# Binder swaps against an OmpR/PhoB-type domain-containing protein

The target is an OmpR/PhoB-type domain-containing protein from Alphaproteobacteria.

Target sequence: MTTQNVLLKIDNPVLHRLIEEQLSMVKTITLDASLPPHLMIVQQGSVIPDHLNTIPVLEIPKGAVRLGEMIDKIGYLLSGRESHIEDENENIDLGEFTLFPSENILTHIESGDDIRLTDKERLLLRFLFEARETGIPRKDLLKAVWGYADDAETHTLETHIYRLRQKLEIYNAQNLIKVFEGVYKIDLKKH

Starting minibinder sequence: MSDLKRVPLEKYEEEFKELFKEYFPEYDDPEDLYDYPNVYEKDGEVYAILRDSDGDRFLLQLDV

In silico complex, binder last:
Amino acid sequence: MTTQNVLLKIDNPVLHRLIEEQLSMVKTITLDASLPPHLMIVQQGSVIPDHLNTIPVLEIPKGAVRLGEMIDKIGYLLSGRESHIEDENENIDLGEFTLFPSENILTHIESGDDIRLTDKERLLLRFLFEARETGIPRKDLLKAVWGYADDAETHTLETHIYRLRQKLEIYNAQNLIKVFEGVYKIDLKKH
Amino acid sequence: MSDLKRVPLEKYEEEFKELFKEYFPEYDDPEDLYDYPNVYEKDGEVYAILRDSDGDRFLLQLDV
Repeated sequence: MTTQNVLLKIDNPVLHRLIEEQLSMVKTITLDASLPPHLMIVQQGSVIPDHLNTIPVLEIPKGAVRLGEMIDKIGYLLSGRESHIEDENENIDLGEFTLFPSENILTHIESGDDIRLTDKERLLLRFLFEARETGIPRKDLLKAVWGYADDAETHTLETHIYRLRQKLEIYNAQNLIKVFEGVYKIDLKKH
Repeated sequence: MSDLKRVPLEKYEEEFKELFKEYFPEYDDPEDLYDYPNVYEKDGEVYAILRDSDGDRFLLQLDV
């Protein structure tokens, strides 16, 4: 597996340390300033020297950043410009809904309403879609979304499923996600 | 490694709650900071990594 190198061009030492800590957990990248970078991360409004302007840049906005979104943008920028992207991140058909993972939006097709999702809700729907034929066991879903060990004692998944179902309730779609004997499966067919 | 000055979250709690609701209305309330966090201050800038009860993480910045 080829890892890609990210350069932090952040003058503020507090911000630099915080971003470095958050990105050190991302297995697909390295943060080695001695290597040629595939992506630069800068503070909003930074000036990029001309000799570095061919490297993709991600700006950290002032005020507030959703870190899950930032990590997703890093992955997008590192994937480069292929002539045809076979990435499933664009639009995902969930029956009565369309999931737009890059925007954390679930659109109800009939009404046109957009449902804003948290990062965990997006990840849940994405993994459920990928496993739509067989379903995915609770332990595997916890590991995929939160990185928990196989036998972790938590109610995190059940809490997120409950909250997601509440967002779907106005559309009578709270049963989009079914559970049977610890296996979670997306139901793309309404009954 | 830079030295980060930690301050008690209580010093900026209301400001960070208001900022969070402004930027991330799709999230429930952050449960009044149930899972953390350290607030870091340097040169009139204050940063926090906030985690909600669901493990989502947010970087927030205040100018003070």

All structures and outcomes here are computed predictions, and none comes from an experiment.

## Round 1: Y47V

Y47V, in the binder's third strand, is predicted to strengthen binding. The tyrosine hydrogen-bonds to target N12 and lies against V14 and L18 of the adjoining helix. Valine gives up the hydrogen bond but keeps both hydrophobic contacts and adds target L15. A compact, strand-friendly side chain probably fits this nonpolar face better than a long ring does.

The binder's N-terminus also engages the helix, with M1 against target L18 and E21, and D3 in a salt bridge with target R17. Y47V is carried forward, and this design becomes the parent.

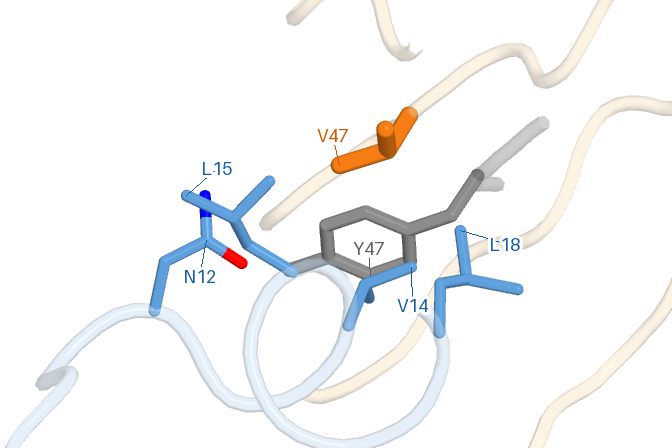
Y47V beside target N12, V14, L15 and L18, with the old side chain gray, the new one orange and the target's residues blue. Here and below, any dashes link polar atoms that lie close in one sampled model; the text counts only contacts that most of the models share.

## Round 2: E45Y and D56N

With E45Y in the third strand and D56N in the fourth, predicted binding is essentially unchanged. Binder E45 rests against target N12 and P13 and hydrogen-bonds to N12; tyrosine keeps the packing without the bond. Binder D56 has no consistent partner, and asparagine only grazes target N104 and D119.

The binder also shifts on the target, losing the salt bridge from its E26 to target R66 while its F24 reaches target V65. Gains and losses may cancel, and the parent stays.

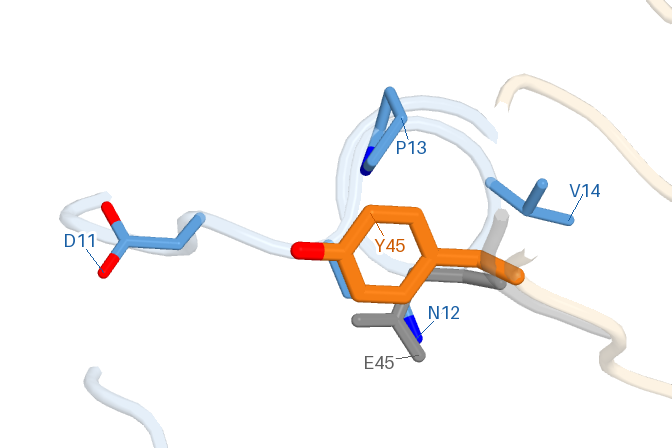
E45Y near target D11, N12, P13 and V14, with the old binder laid onto the new pose.

## Round 3: Y23K

The modelled interaction gets weaker with Y23K, in the binder's first helix. The tyrosine spreads across target K62, G63 and A64, where a loop runs into a strand, and makes a backbone hydrogen bond with target R66. Lysine retains only A64. The binder moves, and its M1 and D3 lose their hold on the target helix.

Glycine and alanine leave a shallow surface that a flat ring can cover, and a thin, flexible, charged chain is probably a poor substitute. The swap is dropped.

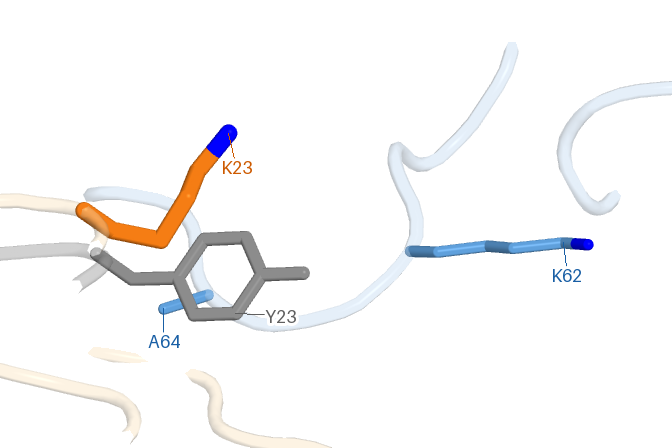
Y23K with target K62 and A64, the old binder laid onto the new pose.

## Round 4: P25G and V47D

P25G and V47D together are predicted to weaken binding. Binder P25, in the loop after the first helix, touches target R116, and glycine loses that contact while making the loop more flexible. At binder position 47, aspartate hydrogen-bonds to target N12 and the backbone of L15. It stays against target V14 but no longer packs with L15 or L18.

Placing a carboxylate on a hydrophobic patch plausibly costs more than the new bonds repay, though the glycine could share the blame. Neither swap is kept.

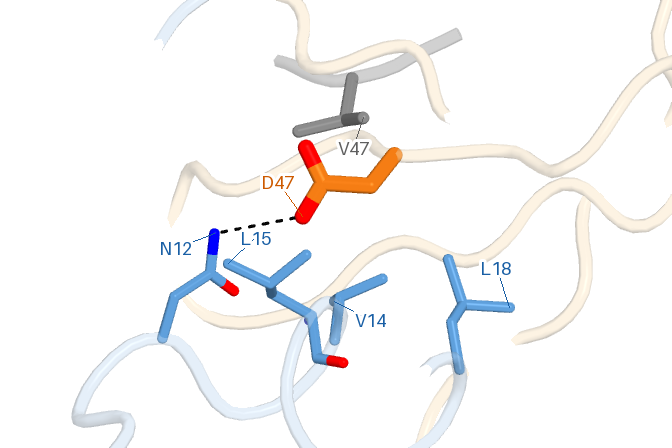
V47D among target N12, V14, L15 and L18.

## Round 5: F24Q

F24Q makes the modelled interaction much weaker. Just past the binder's first helix, the phenylalanine lies against target A64 and R66, whereas glutamine only brushes R66. The binder repositions, and its neighboring Y23 loses target K62. A new salt bridge from binder D56 to target R66 does not make up the difference.

The ring probably supplies a broad nonpolar surface for the alanine and the arginine's aliphatic stem, and it may help hold the binder's loop in shape. The parent keeps F24.

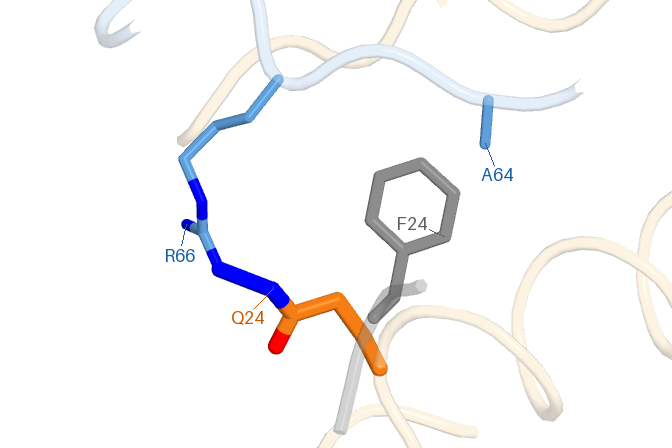
F24Q next to target A64 and R66.

## Round 6: K42I and L59I

Combining K42I with L59I is predicted to weaken binding sharply. In the binder's second strand, isoleucine at 42 keeps the lysine's contact with target P13 and adds V14. Binder L59, in the fourth strand, pairs its backbone with target V65 and fits its side chain among target L15, L18, I19, V65 and L67. Isoleucine preserves the backbone bond but reaches only L15 and L18.

Branching closer to the backbone may leave isoleucine the wrong shape for this pocket. That is the likelier cause, but the pair does not separate it from K42I. Both swaps are discarded.

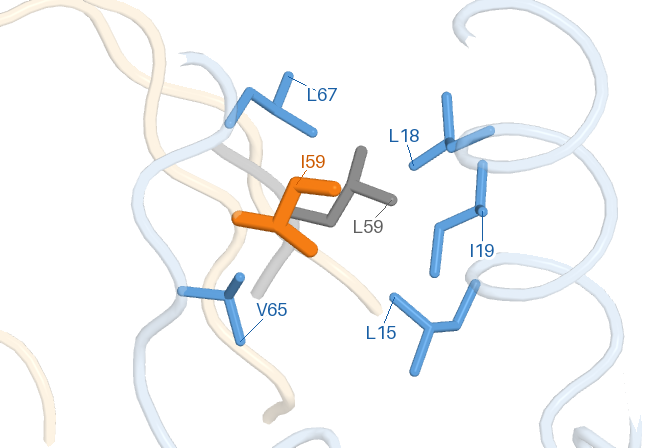
L59I with target L15, L18, I19, V65 and L67.

## Round 7: I49R and D56N

The modelled interaction gets stronger with I49R and D56N. Binder I49, in the third strand, makes only glancing contact with target Q22, while the longer arginine reaches target E21 and forms a salt bridge. Binder position 56 goes from having no regular partner to lightly touching target K120. Nearby, binder L60 gains target G63, and binder L59 gives up target I19 and its side-chain packing with V65.

The new charge pair on the polar flank of the helix is an attractive explanation, but neither swap is tested alone. Both are carried forward in the new parent.

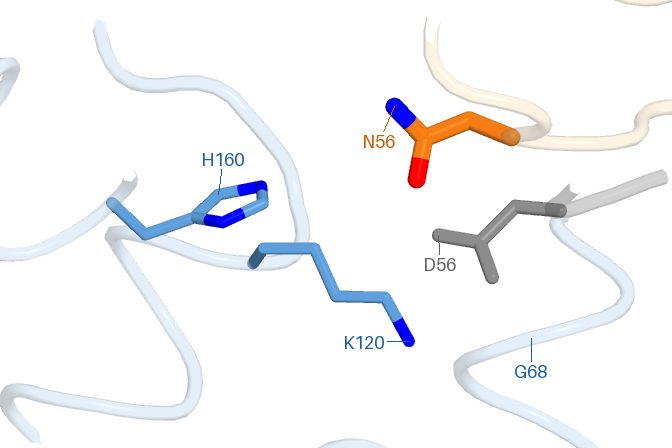
D56N near target G68, K120 and H160.

## Round 8: F58Y and L60R

F58Y and L60R, both in the binder's fourth strand, weaken predicted binding. Tyrosine at 58 lies against target R66 just as phenylalanine does. Leucine at 60 covers target G63 and A64, but arginine keeps only A64, and binder Y23 loses its contact with both.

A long, charged side chain may disturb the nonpolar cluster over this stretch of the target, although the added hydroxyl at 58 could also matter. The parent is retained.

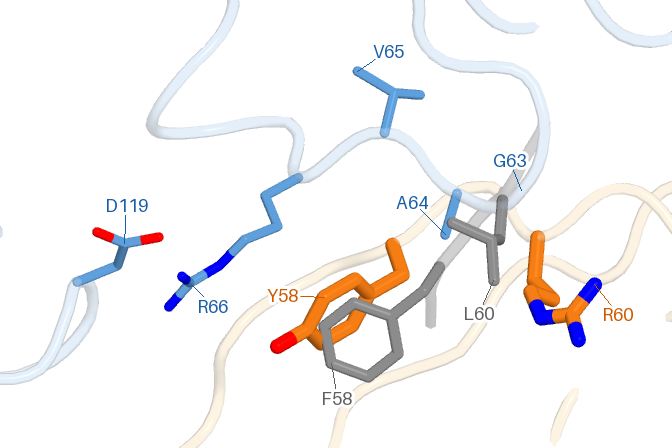
F58Y and L60R beside target G63, A64, V65, R66 and D119.

## Round 9: Y23N and E45Y

The pairing of Y23N with E45Y is predicted to weaken binding. Like lysine before it, asparagine at binder position 23 holds only target A64, giving up K62, G63 and the backbone hydrogen bond with R66. Tyrosine at 45 again packs against target N12 and P13 without the glutamate's hydrogen bond. Binder L59 also comes away from target L15 and L18.

The result fits a need for a broad ring at 23, but either swap could contribute, and neither is adopted.

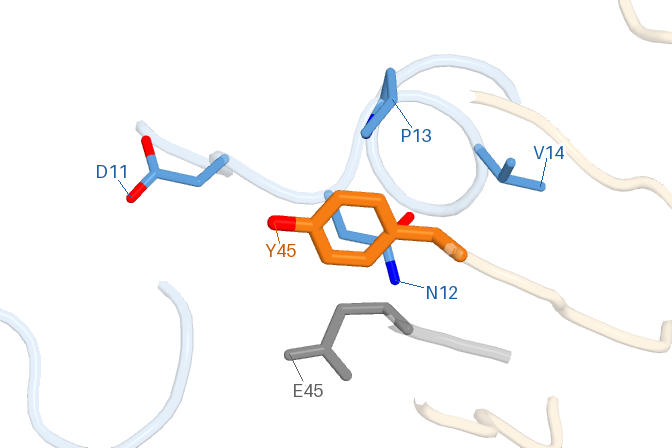
E45Y alongside target D11, N12, P13 and V14.

## Round 10: L4V and E45Y

L4V with E45Y leaves the modelled interaction about level with the parent's. In the binder's N-terminal loop, L4 touches target V14, R17 and L18, and the shorter valine falls short of L18. Binder M1 and D3 lose their contacts with that helix too. Tyrosine at 45 stays against target N12 and P13 but lacks the bond to N12.

Binder Q61 gains a hydrogen bond to the backbone of target G63, though the contacts do not clearly explain why so many losses are tolerated. The parent stands.

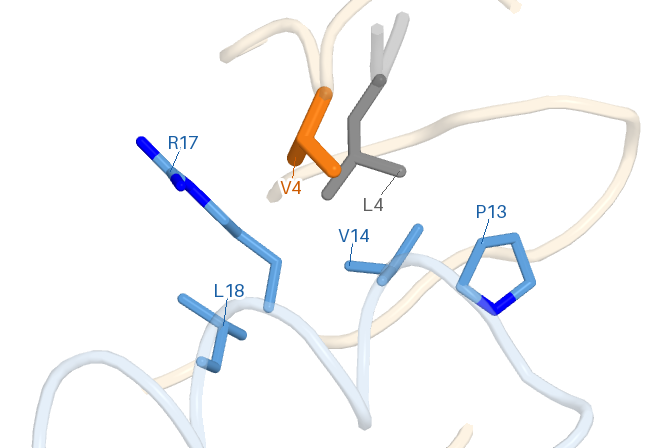
L4V against target P13, V14, R17 and L18.

## Round 11: L59P

Predicted binding is far weaker with L59P. The contacts at this fourth-strand position change surprisingly little: proline keeps the leucine's contacts with target L15, L18 and L67, adds packing with V65, and retains a backbone hydrogen bond to V65. Further off, binder R57 loses its hydrogen bond to target Q22, and binder L4 loses target L18.

Proline has no amide hydrogen and restricts the backbone, so it may strain the strand that pairs with the target. Taken with round 6, this suggests that the position needs leucine's particular shape as well as its hydrophobicity. L59 stays.

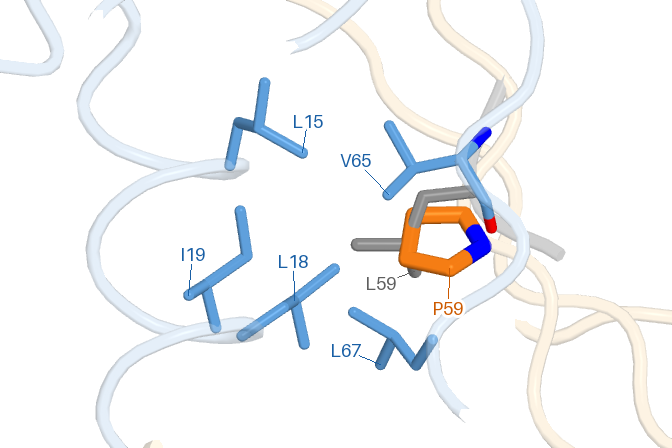
L59P amid target L15, L18, I19, V65 and L67.

## Round 12: E45Y

On its own, E45Y is predicted to weaken binding. The tyrosine keeps the glutamate's packing against target N12 and P13 but loses the hydrogen bond to N12, and binder E26 slips off target T118.

A carboxylate is a good partner for the asparagine's amide, and the ring apparently offers little in exchange. The penalty seems to depend on context, since the same swap appears in the neutral pairs of rounds 2 and 10. The parent keeps its glutamate.

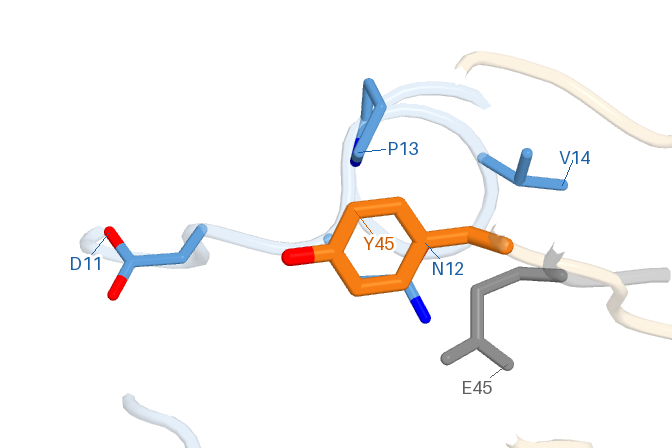
E45Y by target D11, N12, P13 and V14.

## Round 13: Y36S

Y36S makes no appreciable difference to predicted binding. Neither tyrosine nor serine at this binder loop position has a persistent contact with the target, and the rest of the interface is unchanged. Removing a ring probably costs little here because it covers no target surface. The swap is not taken forward.

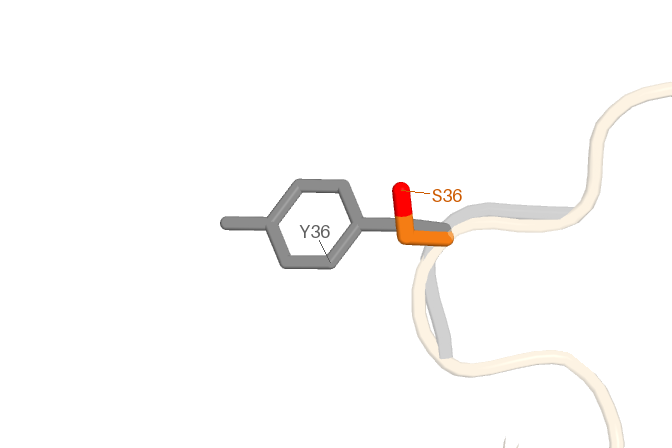
Y36S, with the old binder laid onto the new pose and no target residue close enough to be drawn.

## Round 14: E31D and E45Y

When E31D accompanies E45Y, the modelled interaction gets weaker. Binder position 31 lies in a loop and makes no lasting target contact as either acid. Tyrosine at 45 once more keeps the packing with target N12 and P13 and forfeits the hydrogen bond. Binder M1 and L4 lose target L18, while binder F24 gains target V65.

Since E45Y alone is unfavorable on this parent, it could account for the result without any effect from E31D. Both are set aside.

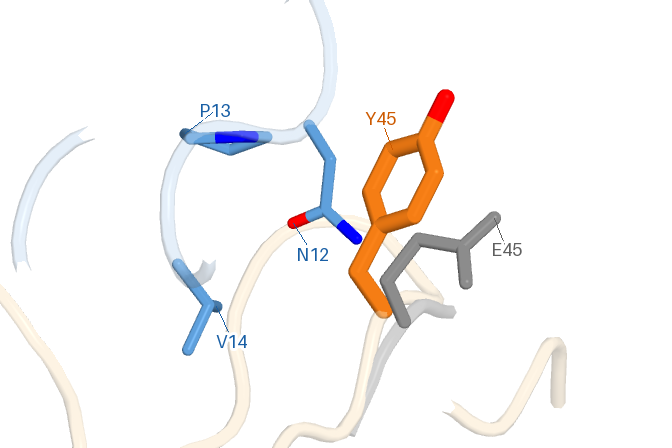
E45Y facing target N12, P13 and V14.

## Round 15: Y23W and D43N

Predicted binding holds roughly steady with Y23W and D43N. Tryptophan at binder position 23 reproduces the tyrosine's coverage of target K62, G63 and A64, along with the backbone hydrogen bond to R66. In the binder loop at 43, aspartate and asparagine both just skim target P13.

Tryptophan preserves what lysine and asparagine lose at 23, which suggests that a broad aromatic face matters more than tyrosine's hydroxyl. With no predicted gain, the parent remains.

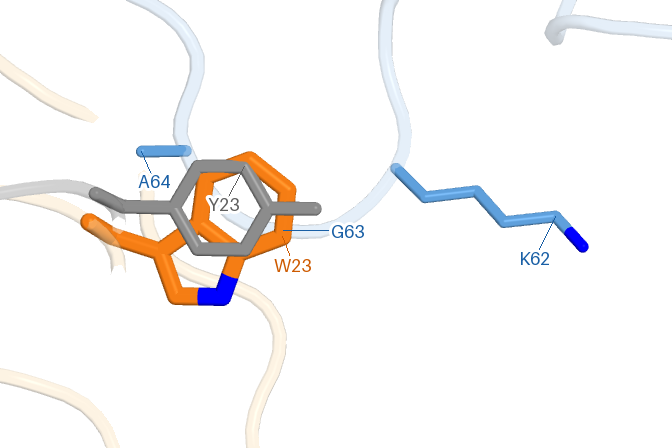
Y23W over target K62, G63 and A64.

## The best design

The best design comes from round 7 and carries Y47V, I49R and D56N. It is predicted to bind much more strongly than the starting design, and its interface is modelled with confidence.

Final sequence: MSDLKRVPLEKYEEEFKELFKEYFPEYDDPEDLYDYPNVYEKDGEVVARLRDSDGNRFLLQLDV

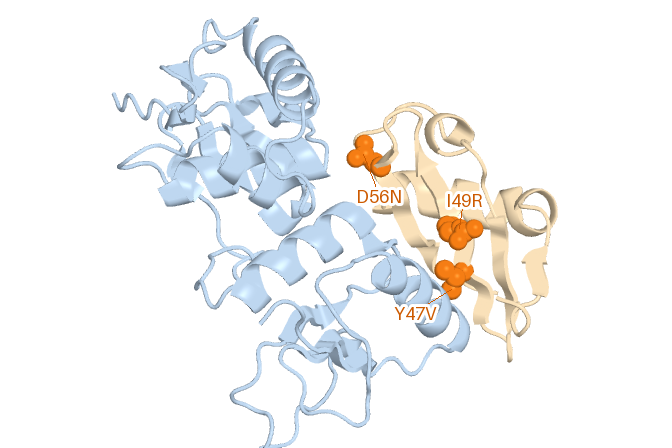
The whole final complex, with the target pale blue, the binder pale orange and the side chains changed by Y47V, I49R and D56N as orange spheres.

## What this target wants from a binder

The predictions favor a binder strand paired with the target's backbone, here through binder R57, L59 and Q61 opposite target L67, V65 and G63. Leucine is favored at 59, where it fits among target L15, L18 and L67. Beside it, a compact hydrophobic residue at binder 47 suits target V14, L15 and L18.

Over target K62, G63 and A64, the predictions favor aromatic cover: tyrosine or tryptophan at binder 23 and phenylalanine at 24. Leucine at binder 60 seems to complete this patch. Around the rim they favor matched polar partners, with glutamate at binder 45 for target N12 and, less certainly, arginine at binder 49 for target E21. Binder E26 and D54 also pair with target R66 and R163, though their contributions are untested.

The clearest things to avoid are proline at binder 59, lysine at 23, glutamine at 24 and tyrosine at 45. Isoleucine at 59, aspartate at 47, arginine at 60 and asparagine at 23 also look unfavorable, but each appears only alongside another swap.